The target was a DUF4440 domain-containing protein: MDSDFLKEHILNLEKSLLKPEVRLSAEKVSGLLSDEFTEYCSSGKIYKYKKGDVINSKDNSDVQIWKIKDFSIDILAEDIILAKYKAIKNNKLEDKKICSIRSSIWKYIEGSWKMIFHQGTLTNQKIT

The starting nanobody, numbered sequentially along its chain, was: EVQLVESGGGLVQAGGSLRLSCVASGITISYYMMAWYRQPPGNERDWVATIFGSRLNYADSVKGRFTVSRDNAKNTLYLQMNSLEPEDTATYYCWDQFSLIWGQGTLVTVSS

In silico complex, binder last:
């Protein structure tokens, strides 16, 4: 499989998880997260996904804009991808940017890629 | 707008064959992960088969009997089902991981 094709597919899945209409749909979320999904949130909290959950947060507001920068993947195994990127969260009303560096592990499970782990780390470094 | 329209379902005798089609619009299916799922009467939706680039994957229950394929010129996904068993009776759905939407489904009934 062409690595650029796989990279673009995983990038599209990451972008989907940032969309409010996906995050607020239990059915759509279950199409992207594994049953054992765990997130180490940039807040320092640990989130453990349960089937039926939605990702309900203030980040789902239409005034919150996400941008992904410097997206790359490492193919760790035939069925395991490490995604790495920088994220910029911008509140349109406050013109405030919150920058983070992110990693995700995706696993090919029963015919689709599912996120099994995500970690976000806030950063003071400027992301251009 | 993305649309997925399944067709080709019907009544077939055990041991028979059937080919399902899923015509897509609003996406180019060759770029995306496309899958077939099925929902037996009174049960949850189960994964059947996936095509992603050149990669083909099948649920254990259909391996060797079902074949997923696509025709990029017609933007159509196919499921060839051979050696059908009564346990294959279900509504069959087309799905893509990019849009996260389902088709309307097409009913397959396998009589003994």
């Amino acid at each position: 499989m062409d690595s650029d094709f796989l990279k673009e597919h995983i990038l599209n899945l990451e972008k989907s998880l940032l969309k409010p209409e996906v995050r607020l749909s239990a059915e759509k979320v279950s199409g992207l997260l594994s049953d054992e999904f765990t997130e180490y949130c940039s807040s320092g909290k640990i989130y453990k996904y349960k089937k039926g959950d939605v990702i309900n947060s203030k980040d789902n507001s239409d005034v919150q804009i996400w941008k992904i920068k410097d997206f790359s993947i490492d193919i760790l195994a035939e069925d395991i991808i490490l995604a790495k990127y920088k994220a910029i969260k911008n509140n349109k009303l406050e013109d405030k940017k919150i920058c983070s560096i992110r990693s995700s592990i995706w696993k090919y499970i029963e015919g689709s890629w599912k996120m099994i782990f995500h970690q976000g780390t806030l950063t003071n470094q400027k992301i251009t | 707008e993305v649309q997925l329209v399944e067709s080709g379902g019907g009544l077939v005798q055990a041991g028979g064959s059937l080919r399902l089609s899923c015509v897509a619009s609003g996406i180019t299916i060759s770029y995306y992960m496309m899958a077939w799922y099925r929902q037996p009467p009174g049960n949850e939706r189960d994964w059947v088969a996936t095509i992603f680039g050149s990669r083909l994957n099948y649920a254990d229950s259909v391996k060797g009997r079902f074949t997923v394929s696509r025709d990029n010129a017609k933007n159509t996904l196919y499921l060839q089902m051979n050696s059908l068993e009564p346990e294959d009776t279900a509504t069959y759905y087309c799905w893509d991981q990019f849009s996260l939407i389902w088709g309307q489904g097409t009913l397959v009934t396998v009589s003994s």

Every structure and every verdict on binding here came from prediction, not measurement.

The first trial, T50Y in the binder's CDR2, ranked far worse than the starting sequence, which remained the working design. T50 had rested against G111, in a target loop, and hydrogen-bonded to its backbone. With tyrosine, the binder could not be placed reliably. A large ring probably did not fit where a short side chain had approached the backbone so closely.

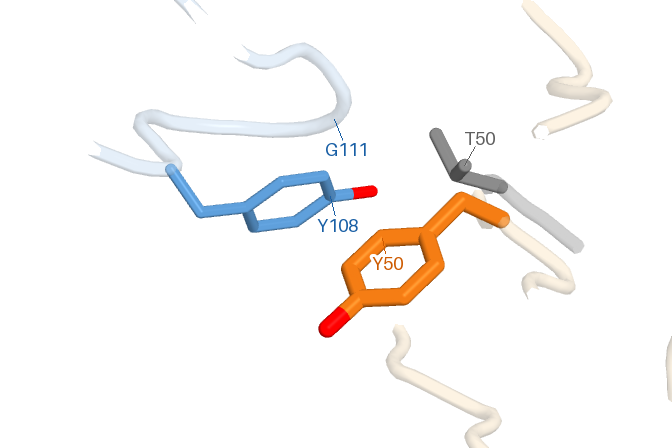
T50Y near target Y108 and G111, with the old side chain in gray, the new one in orange and target residues in blue. Throughout, dashed lines are the polar contacts of just the one model drawn; the discussion ignores those that don't recur across predictions.

The calculation also strongly disfavored F52V, in the same CDR. The binder's phenylalanine had lain against target M1 and the helical residues F5, L6 and H9, whereas the variant had no dependable pose. Valine is hydrophobic too, but it may have been too short to span that patch.

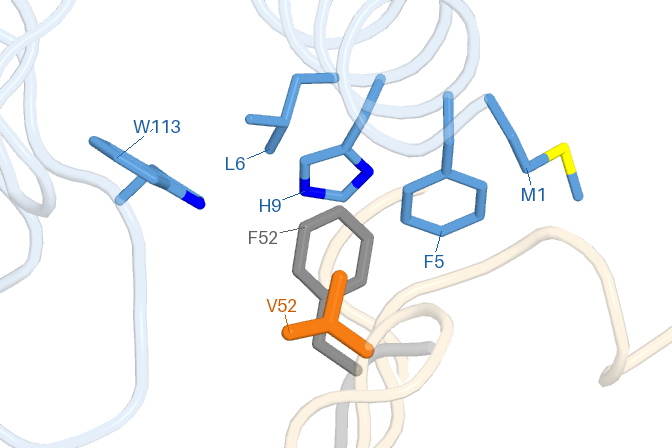
F52V beside target M1, F5, L6, H9 and W113.

F52S was predicted to be highly deleterious, and the arrangement of the complex was again uncertain. Small, polar serine presumably offered the target helix little in place of the ring's broad nonpolar face.

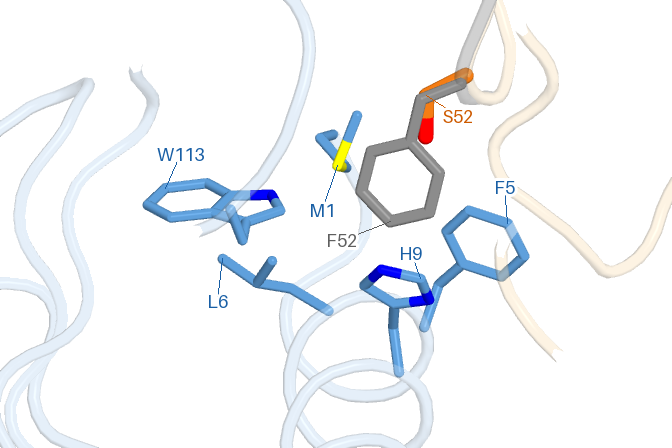
F52S laid onto the earlier design's pose, with target M1, F5, L6, H9 and W113.

Pairing F52T with the CDR3 change L100I ranked far worse. Binder L100 had nestled against target V22, K28 and L32, but the variant gave no trustworthy contacts to compare. Given the earlier trials, losing the F52 ring could have been enough, so the effect of isoleucine's different branching stayed unknown.

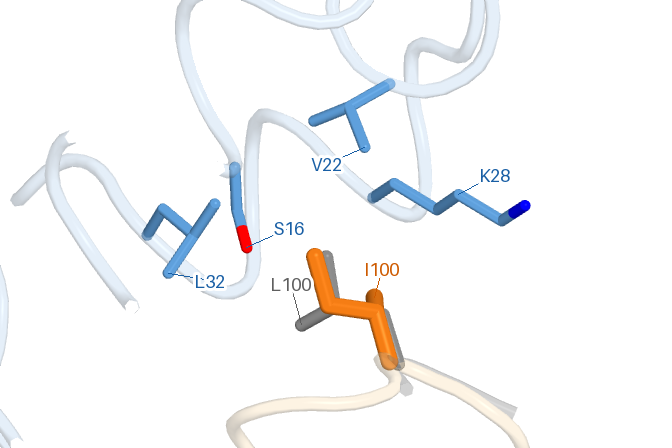
L100I among target S16, V22, K28 and L32.

T50R together with L100F was heavily disfavored. No convincing complex emerged. Both changes added bulk, so arginine may have crowded target G111, or phenylalanine the surface around target V22 and L32. The trial could not separate these possibilities.

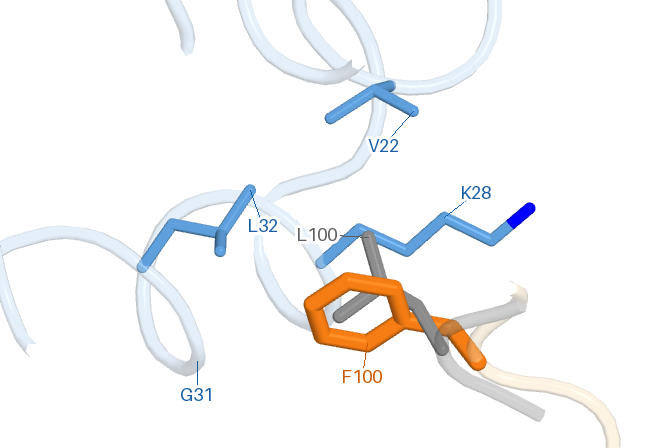
L100F with target V22, K28, G31 and L32.

In CDR3, Q97T ranked much worse. The binder's glutamine had touched target L13 and hydrogen-bonded to the backbones of G31 and W113, linking a helix and a strand. The variant's placement was unreliable. Threonine can also form hydrogen bonds, but it probably lacked the reach to join those sites.

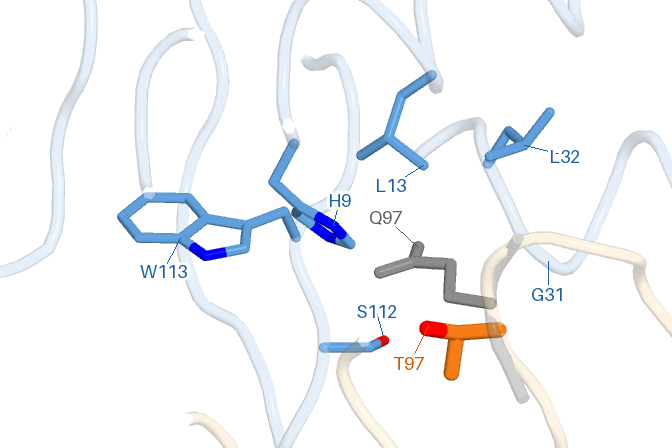
Q97T laid onto the earlier design's pose, with target H9, L13, G31, L32, S112 and W113.

N57D, in CDR2, was predicted to be beneficial and entered the working design. Asparagine had leaned on target Y108 and hydrogen-bonded to it, and aspartate did the same, so these contacts did not explain the gain. One possibility is that a carboxylate, nearly identical in shape to the amide, accepted the tyrosine's hydrogen bond more readily.

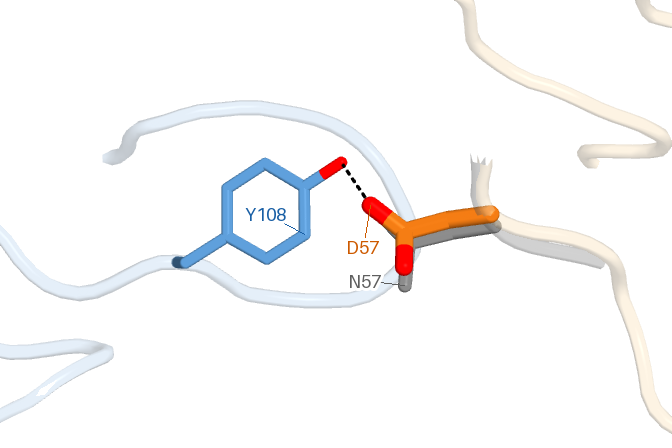
N57D next to target Y108.

On that new background, Q97F ranked far worse. In the working design, binder Q97 hydrogen-bonded to target H9 as well as to the G31 and W113 backbones. Phenylalanine produced no reliable pose, plausibly because its rigid, nonpolar ring could satisfy none of those partners.

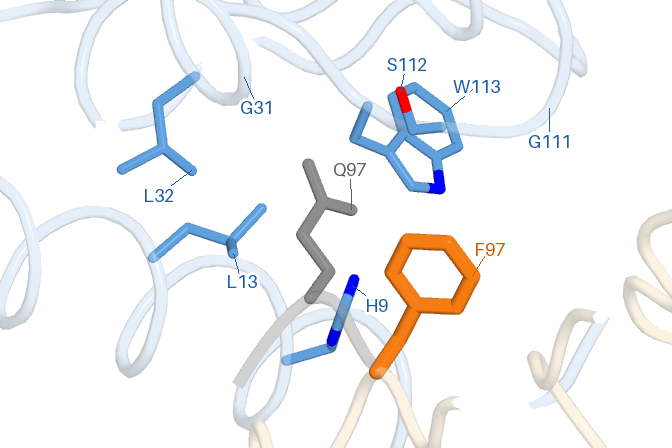
Q97F amid target H9, L13, G31, L32, G111, S112 and W113.

Q97S was likewise strongly disfavored by the calculation. Serine only grazed target H9 and L13, and glutamine's hydrogen bonds were gone. Elsewhere, binder F98 lost contact with target N12, while binder W102 gained a hydrogen bond to target E27. As with threonine, polarity without length seemed insufficient.

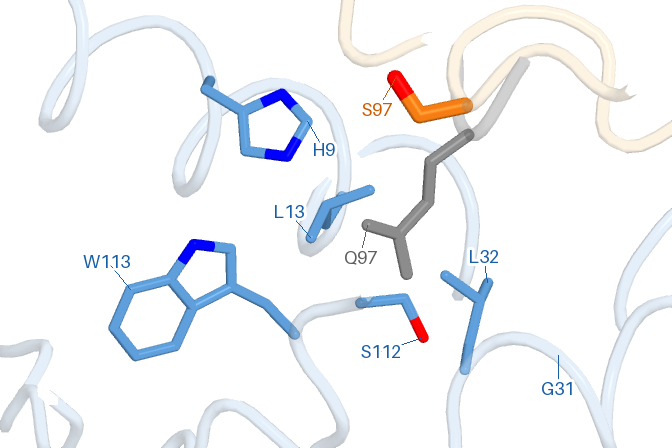
Q97S with target H9, L13, G31, L32, S112 and W113.

The CDR2 changes T50N and G53L were jointly predicted to be very deleterious. Binder T50 had bonded to the backbone of target G111, and binder G53 had just brushed target F5. The variant could not be positioned with confidence. Asparagine may have missed threonine's bonding geometry, or leucine may have strained a loop that relied on glycine's flexibility.

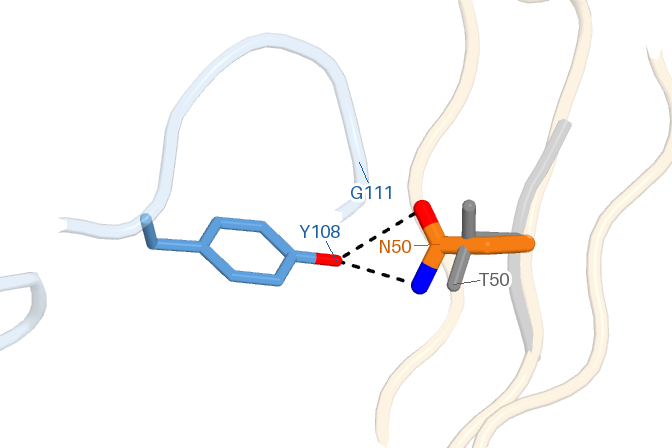
T50N near target Y108 and G111.

G53M combined with the CDR3 change W95L ranked far worse. Methionine reached target M1, D2 and F5, but leucine lost the tryptophan's contact with target S112 and found no steady replacement. Binder Y31 gained contact with target F5, and binder Q97 met target S112 while losing its hydrogen bonds to H9 and the G31 backbone. The added packing apparently did not repay the losses, though neither change could be blamed alone.

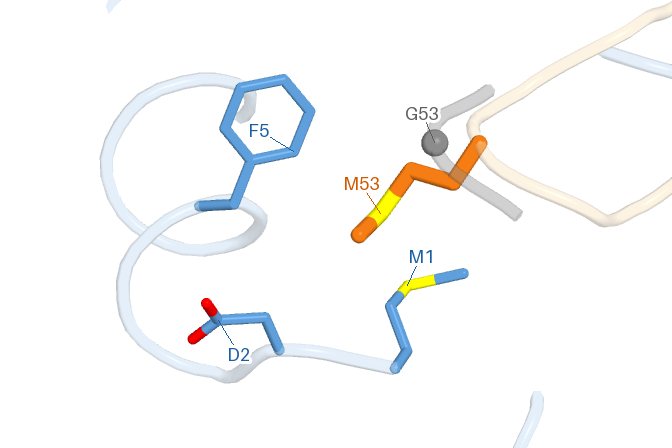
G53M beside target M1, D2 and F5.

The calculation sharply disfavored R55S, in CDR2, paired with L100K. Binder R55 had lain against target M1 and Y108, and L100 against target V22, K28 and L32. The variant had no credible pose. Serine may have given up useful packing, while lysine would have brought a positive charge to a largely nonpolar patch beside target K28.

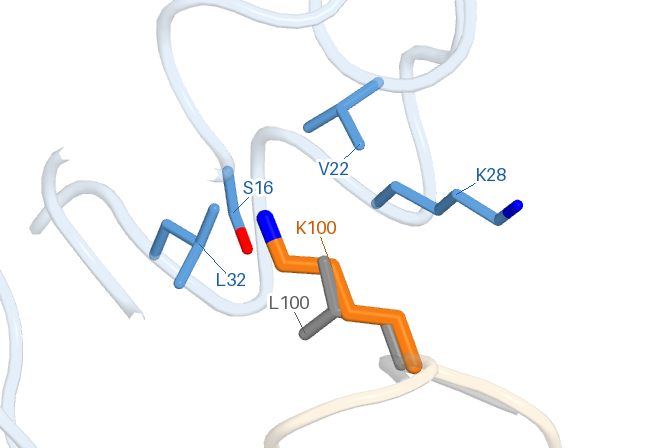
L100K laid onto the earlier design's pose, with target S16, V22, K28 and L32.

F52Q with L100D also ranked much worse, leaving the binder's placement unresolved. Both changes put polar groups where hydrophobic side chains had covered the target, around F5 and L32 respectively. Any attraction between aspartate and target K28 was evidently not enough to rescue the pair.

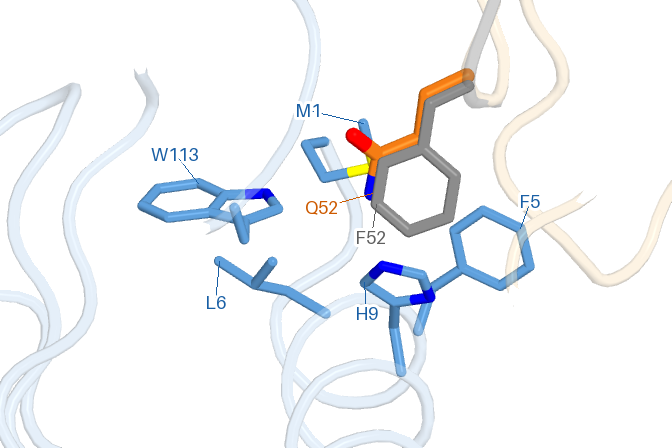
F52Q with target M1, F5, L6, H9 and W113.

Y32I in CDR1 and F98L in CDR3 were together predicted to be neutral and were not kept. Isoleucine lost the tyrosine's faint contact with target N12, while leucine retained the phenylalanine's contact with N12 and added H9. Binder Y31 and L100 gained contacts with target F5 and G31 respectively, and binder M33 parted from target Y108. Gains and losses may have balanced, and neither aromatic ring appeared essential.

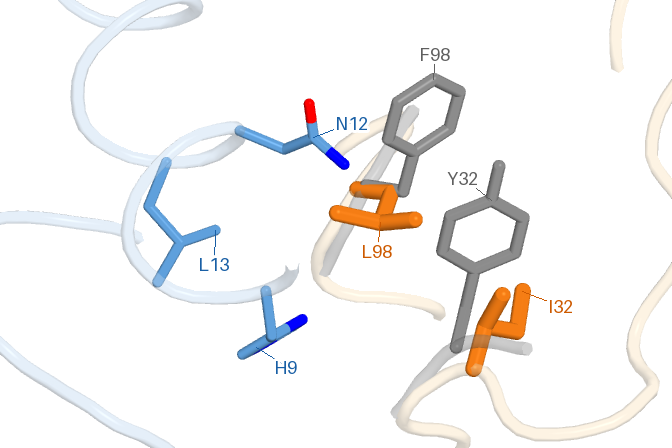
F98L and Y32I near target H9, N12 and L13.

The adjacent CDR3 changes F98V and S99N ranked better, and both joined N57D in the working design. V98 still touched target N12, and its backbone now hydrogen-bonded to target S16. Position 99 made no lasting target contact as either serine or asparagine. Binder W95 and L100 also gained contact with target G31, and binder W102 a hydrogen bond to target E27. The loop may have settled more closely against the helices, but the credit belonged to the pair.

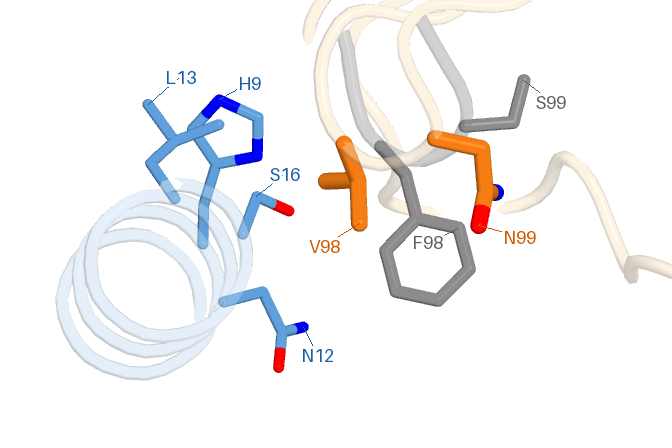
F98V and S99N with target H9, N12, L13 and S16.

M33L, in CDR1, was favored by the calculation and carried forward. Leucine sat against target S112 as methionine had, while the salt bridge between binder R45 and target E27 disappeared. The contacts therefore did not account for the improvement. Leucine, being less flexible, may have filled the same space at a smaller cost in lost motion.

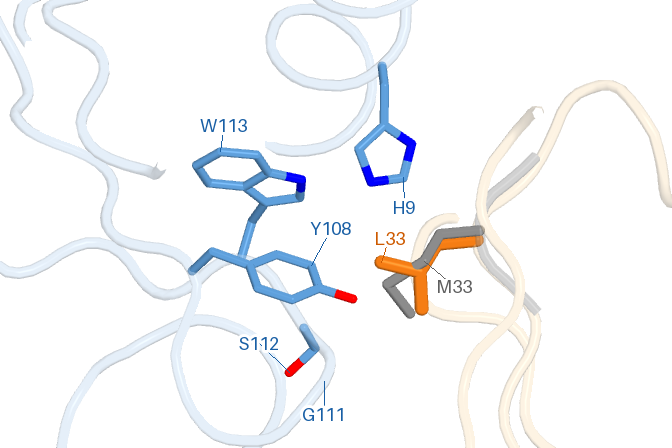
M33L among target H9, Y108, G111, S112 and W113.

Y31L, also in CDR1, ranked about level with the working design and was not adopted. Tyrosine and leucine each only skimmed target F5, which suggested that little depended on this side chain.

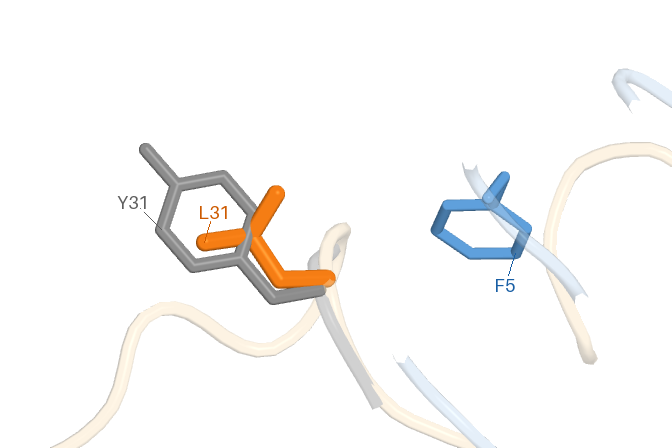
Y31L beside target F5.

The best design overall carried M33L, N57D, F98V and S99N, had a confidently predicted interface and ranked far better than the start: EVQLVESGGGLVQAGGSLRLSCVASGITISYYLMAWYRQPPGNERDWVATIFGSRLDYADSVKGRFTVSRDNAKNTLYLQMNSLEPEDTATYYCWDQVNLIWGQGTLVTVSS

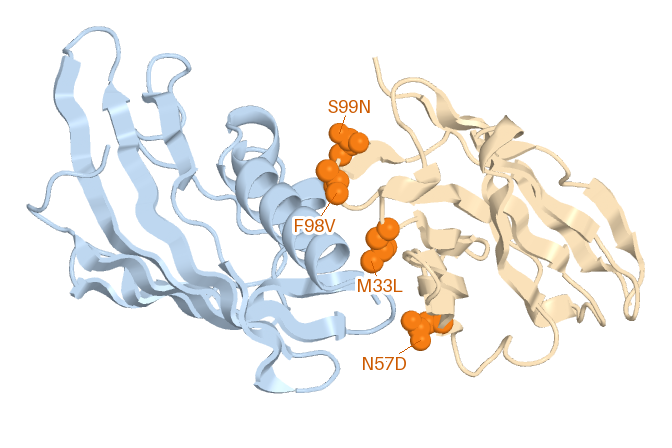
The whole final complex, with the target in pale blue, the binder in pale orange and side chains that differ from the start as orange spheres.

Against this target, the predictions favored keeping three binder anchors: an aromatic F52 across the target's F5, L6 and H9, a small hydrogen-bonding T50 at the G111 backbone, and a long, polar Q97 reaching H9 and the G31 and W113 backbones. The best design also kept hydrophobic W95 and L100 near target G31, glycine at 53, and R55, which ended in a salt bridge with target D79. The case for those was weaker, since they were only changed in pairs. The binder's framework added contacts that no trial tested: W47 with target E110 and G111, E44 with K51, and W102 with E27.

Around that core, the predicted gains came from modest changes to the binder: aspartate at 57 facing target Y108, leucine at 33 against target S112, and valine at 98 with asparagine at 99 near the target's N12 and S16. The calculation disfavored bulk at 50, small or polar residues at 52, and short or aromatic ones at 97. Pairs that placed a charge at 100, or added packing while disturbing Q97's hydrogen bonds, also ranked far worse.